Substitutions in an antibody Fv against UPF0297 protein AN477_23500

The target was UPF0297 protein AN477_23500 from Alicyclobacillus.

Target sequence: MVNFDHTMRYEAKSENEAAKKAFQLAYRALSEKGYNPVYQIAGYLISGDPAYITNHLDARNTIRRIERDELIEELVRAYAEQHGQNSRG

Starting Fv, numbered sequentially along each chain: VH: QVQLQQSGPRLVRPSQTLSLTCAISGDSITSSGLHWSWIRQSPSRGLEWLGRTLYADRWSNYYAVSVKSRITVNPDTSRNQFTLQLNSVTPEDTALYYCARLRLEDDIPEFFDYWGQGTLVTVSS VL: QSALTQPASVSGSPGQSITISCTGTSSDVRYFNKVSWYQQHPDKAPKVLLYDNSKRASGVSSRFSGSKSGNTASLTISGLQAEDQADYHCSSIAAPLSDVFGGGTKLTVL

The predicted pose of the binder on its target:
Amino acid sequence: MVNFDHTMRYEAKSENEAAKKAFQLAYRALSEKGYNPVYQIAGYLISGDPAYITNHLDARNTIRRIERDELIEELVRAYAEQHGQNSRG
Amino acid sequence: QVQLQQSGPRLVRPSQTLSLTCAISGDSITSSGLHWSWIRQSPSRGLEWLGRTLYADRWSNYYAVSVKSRITVNPDTSRNQFTLQLNSVTPEDTALYYCARLRLEDDIPEFFDYWGQGTLVTVSS
Amino acid sequence: QSALTQPASVSGSPGQSITISCTGTSSDVRYFNKVSWYQQHPDKAPKVLLYDNSKRASGVSSRFSGSKSGNTASLTISGLQAEDQADYHCSSIAAPLSDVFGGGTKLTVL
């Protein structure tokens, strides 16, 4: 029988696909409009002001559908998996 | 027609609080995509951004590091105005103070399009 | 000291072209882009001339133009006129939620 802890770890490590796609779209849309995407996305996450994310490609509305704490959690999860906790290697 | 009208004392003693008001007409302080800023100017430092206030579901404030420990910007929705408070002033805070509106371009804030008339504040004994 | 570096003064004769530079070399300027330029006549508030490095604000003469390359932005005024005599300031987004200005340039029209 598959270990319940093993199953729970896989489920807990699931990516937030909506957050991932929202970040990818915002990054692309901001780059196409000539902004620094990292600075604009950071500004949004810090302030909560959606004016930091362009309307281009509907990026503003797309990222607004996701709570900022969920967006931040996905960033922390993704960074940790890439830089030392990724057992899939 | 958008206008920013400043008011407040022009002489402040060292260690006291500098307090200025910027009244907005022709626009709402809660308008989406607008940030409301204080900027000062002195011969030695030129223009210096001090901070901003903005409304997005709630009020948020952001301040320049150089004044962060001493500054507060307070919006007043009912009077359509915002104030600057700068605590513990010294003669180095003597400057011409402006309020200004930071306008969005391509839906992102990029430049200061409306400025108040300026208030010269002298900090002296 | 200002986060953005501008020359203290420049001069030119009527009809000439001049260029004012704005350089983002301070460590406090983590991002130098979306430069705006302001004209300030004596005893007046600044007035925006250019934004987004090169776009003219409404009602601004095509004699004013701007560019940016790397860490240096430039304001060029062609066909100088007496009323162009003023102080000129650049501004940039330096970091998230933070704005910076240059020290200002006094333009004298001889």
């Amino acid at each position: 029988m598959v270990n319940f802890d093993h199953t729970m770890r896989y489920e807990a490590k699931s990516e937030n696909e909506a957050a991932k796609k929202a970040f990818q779209l915002a990054y692309r849309a901001l780059s196409e409009k000539g902004y620094n995407p990292v600075y604009q996305i950071a500004g949004y996450l810090i302030s909560g002001d959606p004016a930091y994310i362009t309307n281009h490609l509907d990026a503003r509305n797309t990222i607004r559908r996701i709570e900022r704490d969920e967006l931040i959690e996905e960033l922390v999860r993704a960074y940790a998996e890439q830089h030392g906790q990724n057992s899939r290697g | 027609q958008v206008q920013l009208q400043q008011s407040g004392p022009r002489l402040v003693r060292p260690s006291q609080t500098l307090s200025l008001t910027c009244a907005i007409s022709g626009d709402s302080i809660t308008s989406s995509g607008l940030h409301w800023s204080w900027i000062r100017q002195s011969p030695s430092r030129g223009l210096e951004w001090l901070g901003r206030t903005l409304y997005a579901d709630r009020w948020s404030n952001y301040y320049a590091v150089s004044v962060k420990s001493r500054i507060t910007v307070n919006p007043d929705t009912s009077r359509n105005q915002f104030t600057l408070q700068l605590n513990s002033v010294t003669p180095e805070d003597t400057a011409l103070y402006y309020c200004a509106r930071l306008r969005l371009e391509d839906d992102i804030p990029e430049f200061f399009d409306y400025w108040g008339q300026g208030t010269l504040v002298t900090v002296s004994s | 000291q200002s986060a953005l570096t501008q020359p203290a003064s420049v001069s030119g004769s009527p009809g000439q072209s001049i260029t004012i530079s704005c350089t983002g070399t301070s460590s406090d300027v983590r991002y130098f882009n979306k430069v705006s330029w302001y004209q300030q006549h004596p005893d007046k508030a600044p007035k925006v001339l250019l934004y987004d490095n090169s776009k003219r604000a409404s009602g601004v003469s095509s004699r004013f133009s701007g560019s940016k390359s790397g860490n240096t932005a430039s304001l060029t005024i062609s066909g100088l006129q007496a009323e162009d005599q003023a102080d000129y300031h650049c501004s940039s987004i330096a970091a998230p939620l933070s704005d910076v200005f240059g020290g200002g340039t006094k333009l004298t029209v001889l």

Nothing here was measured; every structure and every effect on binding was predicted.

The first design changed heavy-chain Asp106 to Asn in CDR-H3, and predicted affinity fell. The aspartate had only grazed target Lys33 and Thr54, and the variant could not be placed reliably. Asparagine keeps the shape but drops the charge, so a negative charge may have been useful near the target's basic residues.

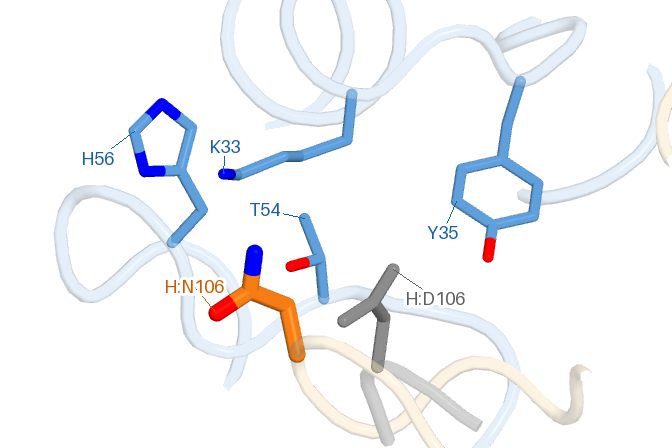
Heavy-chain Asp106 to Asn, with the old side chain in gray, the new one in orange, and target Lys33, Tyr35, Thr54 and His56 in blue. Each close-up shows one of several predicted models, with close polar atoms joined by dashes; only those that persist from model to model count as bonds in the text.

In CDR-H2, heavy-chain Ala56 to Trp was predicted to be neutral. Alanine had rested against target Asp49, whereas the indole reached target Pro50, Arg60 and Arg64, and heavy-chain Ile108 gained contact with target Ile53. However, heavy-chain Arg52 and light-chain Asn33 and Lys34 lost hydrogen bonds to the target, perhaps cancelling the added packing. The starting Fv remained the parent, the best design so far.

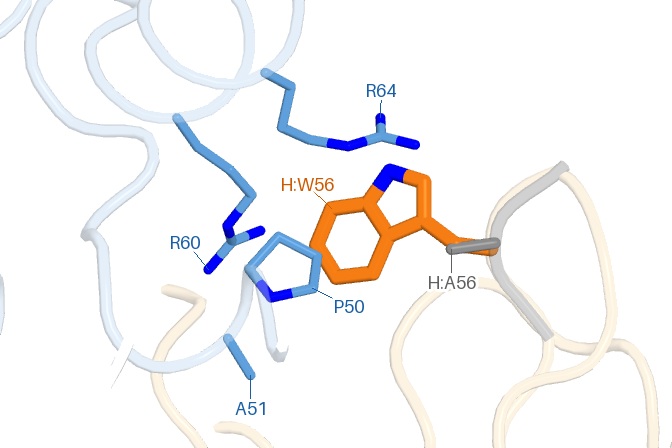
Heavy-chain Ala56 to Trp near target Pro50, Arg60 and Arg64, with the parent laid onto the new pose.

A design with light-chain Leu97 to Tyr, in CDR-L3, scored below the parent. Leucine had nestled against target Ile46, Ser47 and Tyr52. No dependable model of the variant complex emerged, but a larger ring with a polar tip may have suited this partly hydrophobic patch poorly.

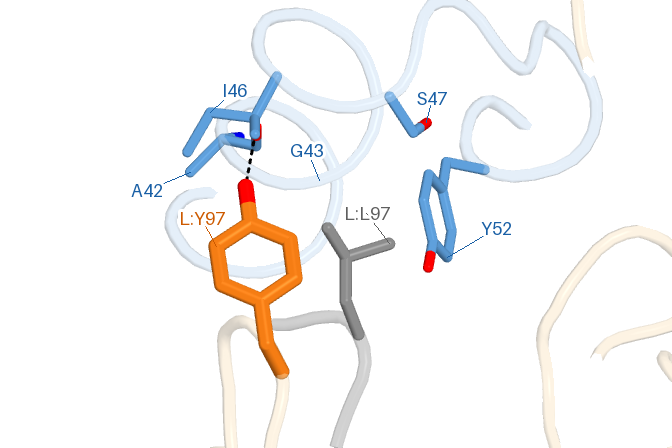
Light-chain Leu97 to Tyr beside target Ile46, Ser47 and Tyr52.

Heavy-chain Gly33 to Ser in CDR-H1 was computed to be unfavorable. Glycine had made only marginal contact with target Ala51, and the variant's binding mode was uncertain, so the contacts did not explain the loss.

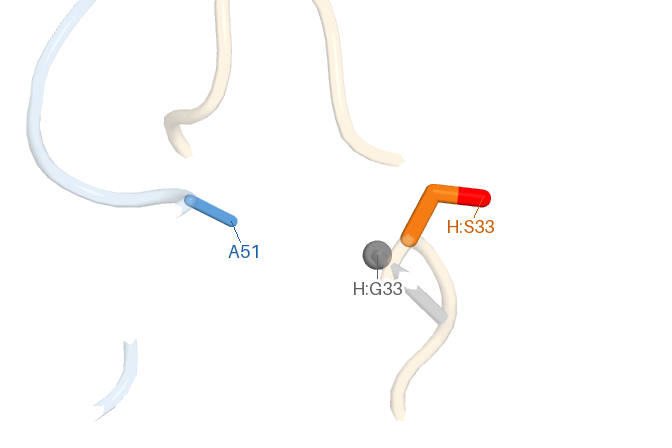
Heavy-chain Gly33 to Ser near target Ala51, with the variant laid onto the parent's pose.

With heavy-chain Ala56 to Arg in CDR-H2, predicted affinity fell sharply. The alanine's contact with target Asp49 might suggest an opening for a salt bridge, but no trustworthy pose supported one. Since tryptophan had been tolerated, bulk alone was an unlikely cause; repulsion from target Arg60 and Arg64 was more plausible.

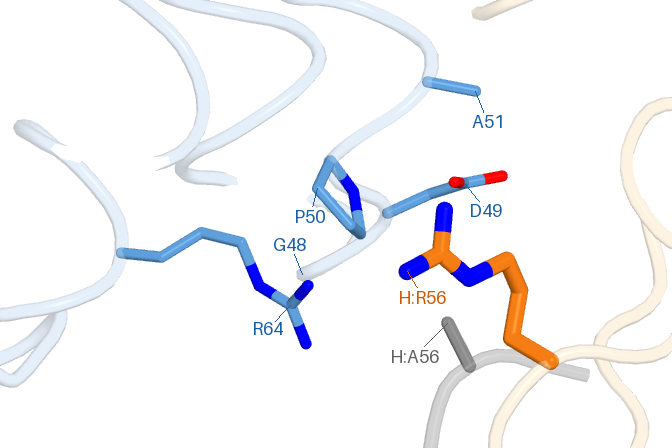
Heavy-chain Ala56 to Arg with target Asp49, Pro50 and Arg64.

In the same loop, heavy-chain Leu54 to Phe was predicted to be deleterious. Leucine had lain against target Asp49. The rigid aromatic ring may have fitted that space less well, although the variant's model was too uncertain to show it.

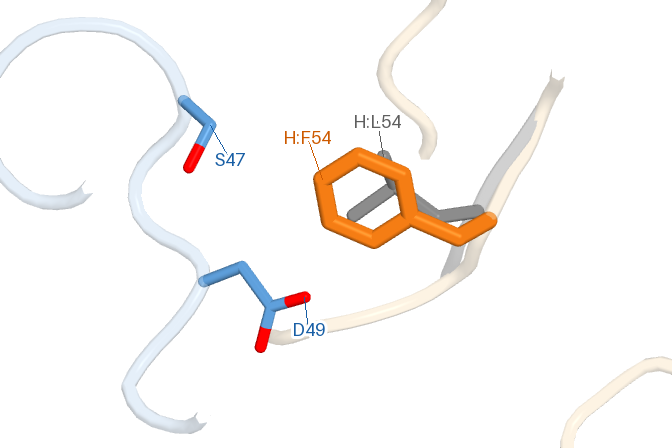
Heavy-chain Leu54 to Phe near target Ser47 and Asp49, with the variant superposed on the parent's pose.

Heavy-chain Ser60 to Tyr, also in CDR-H2, scored far below the parent. Serine had just brushed target Ser47, and the variant had no well-defined placement. The tyrosine possibly crowded the interface, since a light contact need not mean spare room.

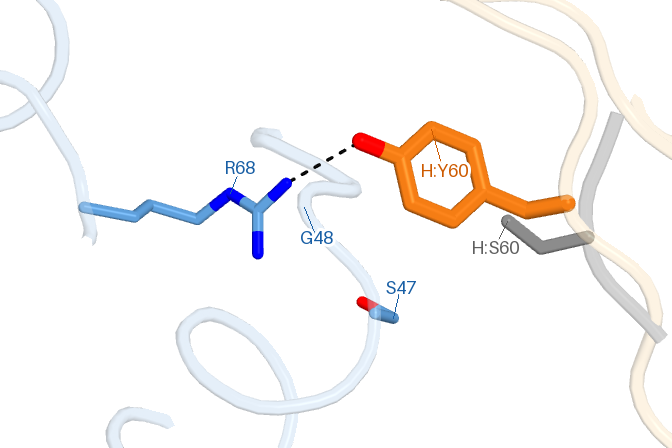
Heavy-chain Ser60 to Tyr with target Ser47, Gly48 and Arg68.

Changing light-chain Arg30 to Phe in CDR-L1 was computed to be unfavorable. Arginine had leaned on target Tyr39, and the phenylalanine's contacts could not be established. A long, flexible cation may have met that ring more readily than a second ring could.

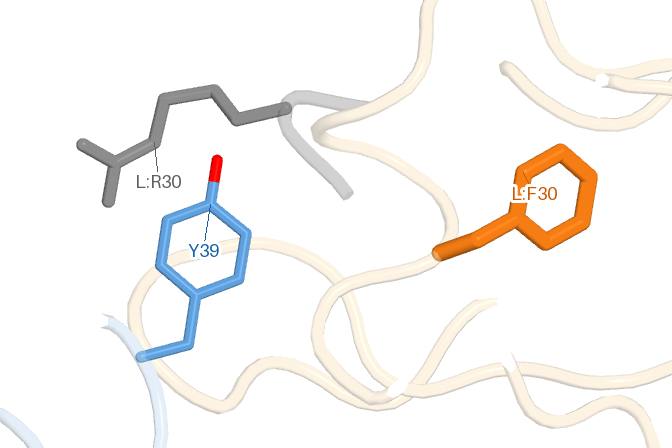
Light-chain Arg30 to Phe beside target Tyr39, with the variant laid onto the parent's pose.

When heavy-chain Glu110 was changed to Lys in CDR-H3, predicted affinity fell. Glutamate had scarcely reached target Tyr35, and the variant gave no reliable complex. The added positive charge may have been unwelcome, but the contacts offered no clear explanation.

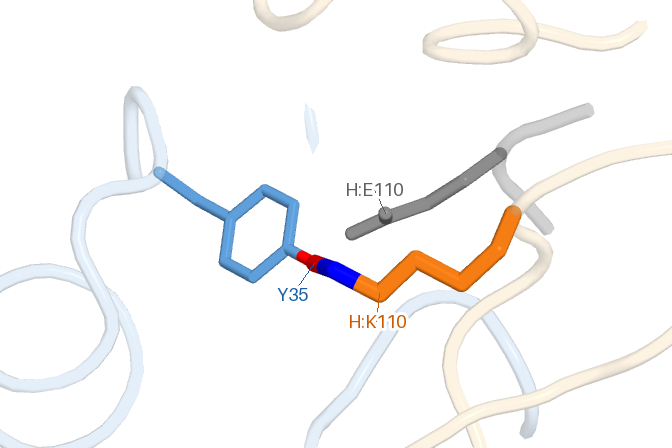
Heavy-chain Glu110 to Lys near target Tyr35.

Light-chain Pro96 to Asn in CDR-L3 was predicted to be deleterious. The proline ring had sat against target Tyr39. The new arrangement was uncertain, but asparagine plausibly gave up both nonpolar contact and loop rigidity.

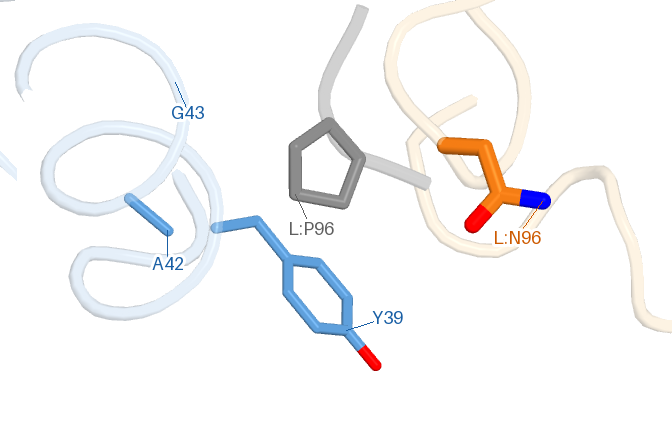
Light-chain Pro96 to Asn with target Tyr39, Ala42 and Gly43.

The next design changed heavy-chain Asp107 to Ala in CDR-H3, and predicted affinity rose. Aspartate had engaged the target only through a backbone hydrogen bond to Arg60. Alanine packed against target Tyr35, Ile53 and Thr54, while its backbone hydrogen-bonded to target Tyr35 and to the backbone of target Ala51. Burying a carboxylate is costly, so a methyl group probably let the loop settle closer. Although heavy-chain Tyr62 lost contact with target Ser47, this design replaced the starting Fv as the parent.

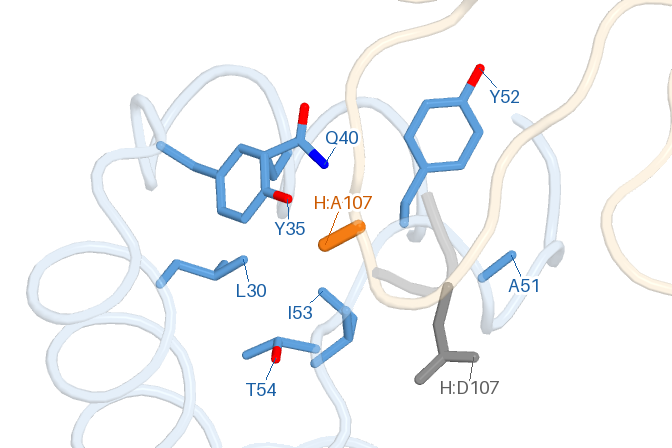
Heavy-chain Asp107 to Ala among target Tyr35, Ala51, Ile53 and Thr54, with the earlier Fv laid onto the new pose.

On this background, the neighboring substitution heavy-chain Asp106 to Lys scored below the parent. Asp106 now hydrogen-bonded to target Thr54 and the backbone of target Asn55; lysine lost both, making only a bond from its own backbone to target Arg60. Together with the asparagine result, this suggested a preference for a carboxylate, and the aspartate stayed.

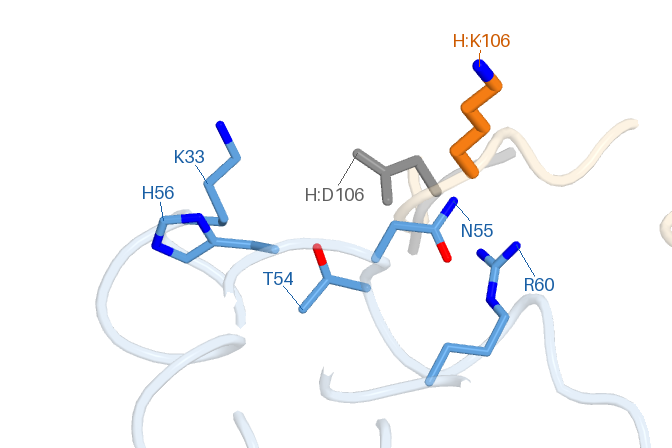
Heavy-chain Asp106 to Lys with target Thr54, Asn55 and Arg60.

Heavy-chain Glu110 to Ile in CDR-H3 was predicted to be neutral and was not kept. The parent's glutamate hydrogen-bonded to target Tyr52. Isoleucine made no lasting target contact, but heavy-chain Tyr62 regained its packing against target Ser47, perhaps in compensation. The earlier loss with lysine may therefore have reflected the added cation more than the missing acid, though the parents differed.

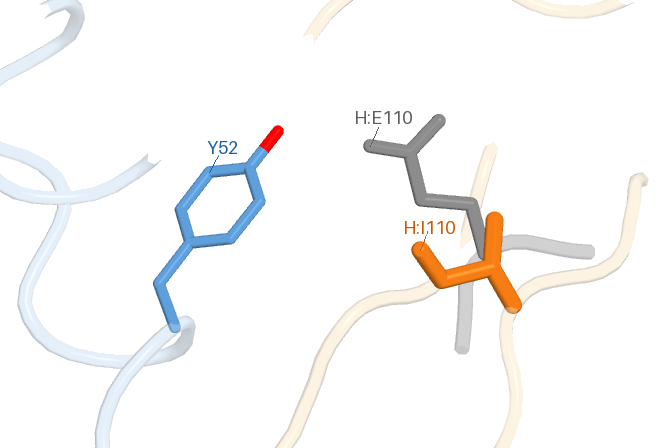
Heavy-chain Glu110 to Ile near target Tyr52.

In CDR-L3, light-chain Ile93 to Pro was computed to be favorable. Isoleucine had no persistent contact with the target, whereas proline packed against target Tyr39. Proline rings pair well with aromatic faces, and the restricted backbone may also have steadied the loop. The substitution joined heavy-chain Ala107 in the parent.

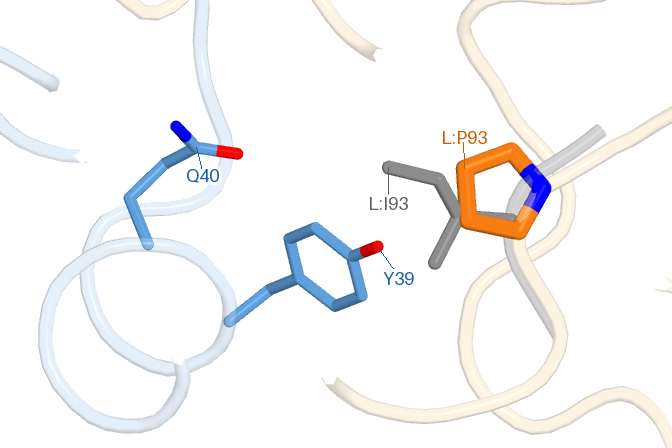
Light-chain Ile93 to Pro beside target Tyr39 and Gln40.

A design with light-chain Lys34 to Tyr, in CDR-L1, scored above the parent. Lysine had contacted target Tyr35 and hydrogen-bonded to the backbone of target Gly34. Tyrosine kept the Tyr35 contact, extended the packing to target Tyr39 and Gln40, and bonded instead to the backbone of target Asn36. Light-chain Pro96 also gained contact with target Ile46. The phenol probably suited this aromatic patch by offering a broad face while retaining a hydrogen-bonding group, and it was kept.

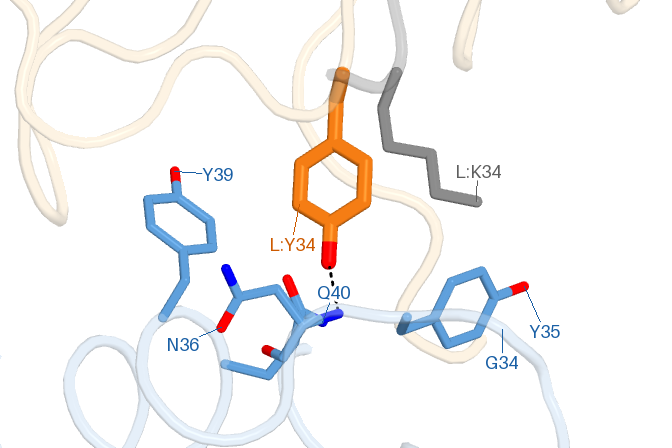
Light-chain Lys34 to Tyr with target Gly34, Tyr35, Asn36, Tyr39 and Gln40.

The best design combined heavy-chain Asp107 to Ala with light-chain Ile93 to Pro and Lys34 to Tyr. Its predicted affinity was far above that of the starting Fv, and its interface was modelled with confidence.

Final Fv: VH: QVQLQQSGPRLVRPSQTLSLTCAISGDSITSSGLHWSWIRQSPSRGLEWLGRTLYADRWSNYYAVSVKSRITVNPDTSRNQFTLQLNSVTPEDTALYYCARLRLEDAIPEFFDYWGQGTLVTVSS VL: QSALTQPASVSGSPGQSITISCTGTSSDVRYFNYVSWYQQHPDKAPKVLLYDNSKRASGVSSRFSGSKSGNTASLTISGLQAEDQADYHCSSPAAPLSDVFGGGTKLTVL

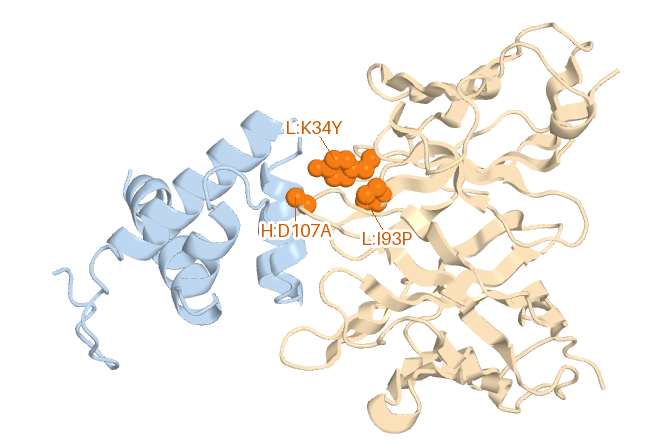
The whole final complex, with the target in pale blue, the Fv in pale orange and the substituted side chains as orange spheres.

Overall, the predictions favored close packing around target Tyr35 and Tyr39. That meant a small, uncharged alanine at heavy-chain position 107 against target Tyr35, Ile53 and Thr54, a tyrosine at light-chain position 34 spanning both rings, and prolines at light-chain positions 93 and 96 against target Tyr39. They also favored an acid at heavy-chain position 106, which in the final model formed a salt bridge with target Arg60.

Around target Ile46, Ser47 and Tyr52, the predictions preferred leucine at light-chain position 97 and heavy-chain position 54 to the aromatic residues tried. Heavy-chain His35 and Arg52 supplied hydrogen bonds to target Asp49 and Tyr52, respectively, though neither was varied. The changes to avoid, by the same predictions, were positive charge at heavy-chain positions 56, 106 and 110, tyrosine in place of heavy-chain Ser60, serine in place of heavy-chain Gly33, and phenylalanine in place of light-chain Arg30.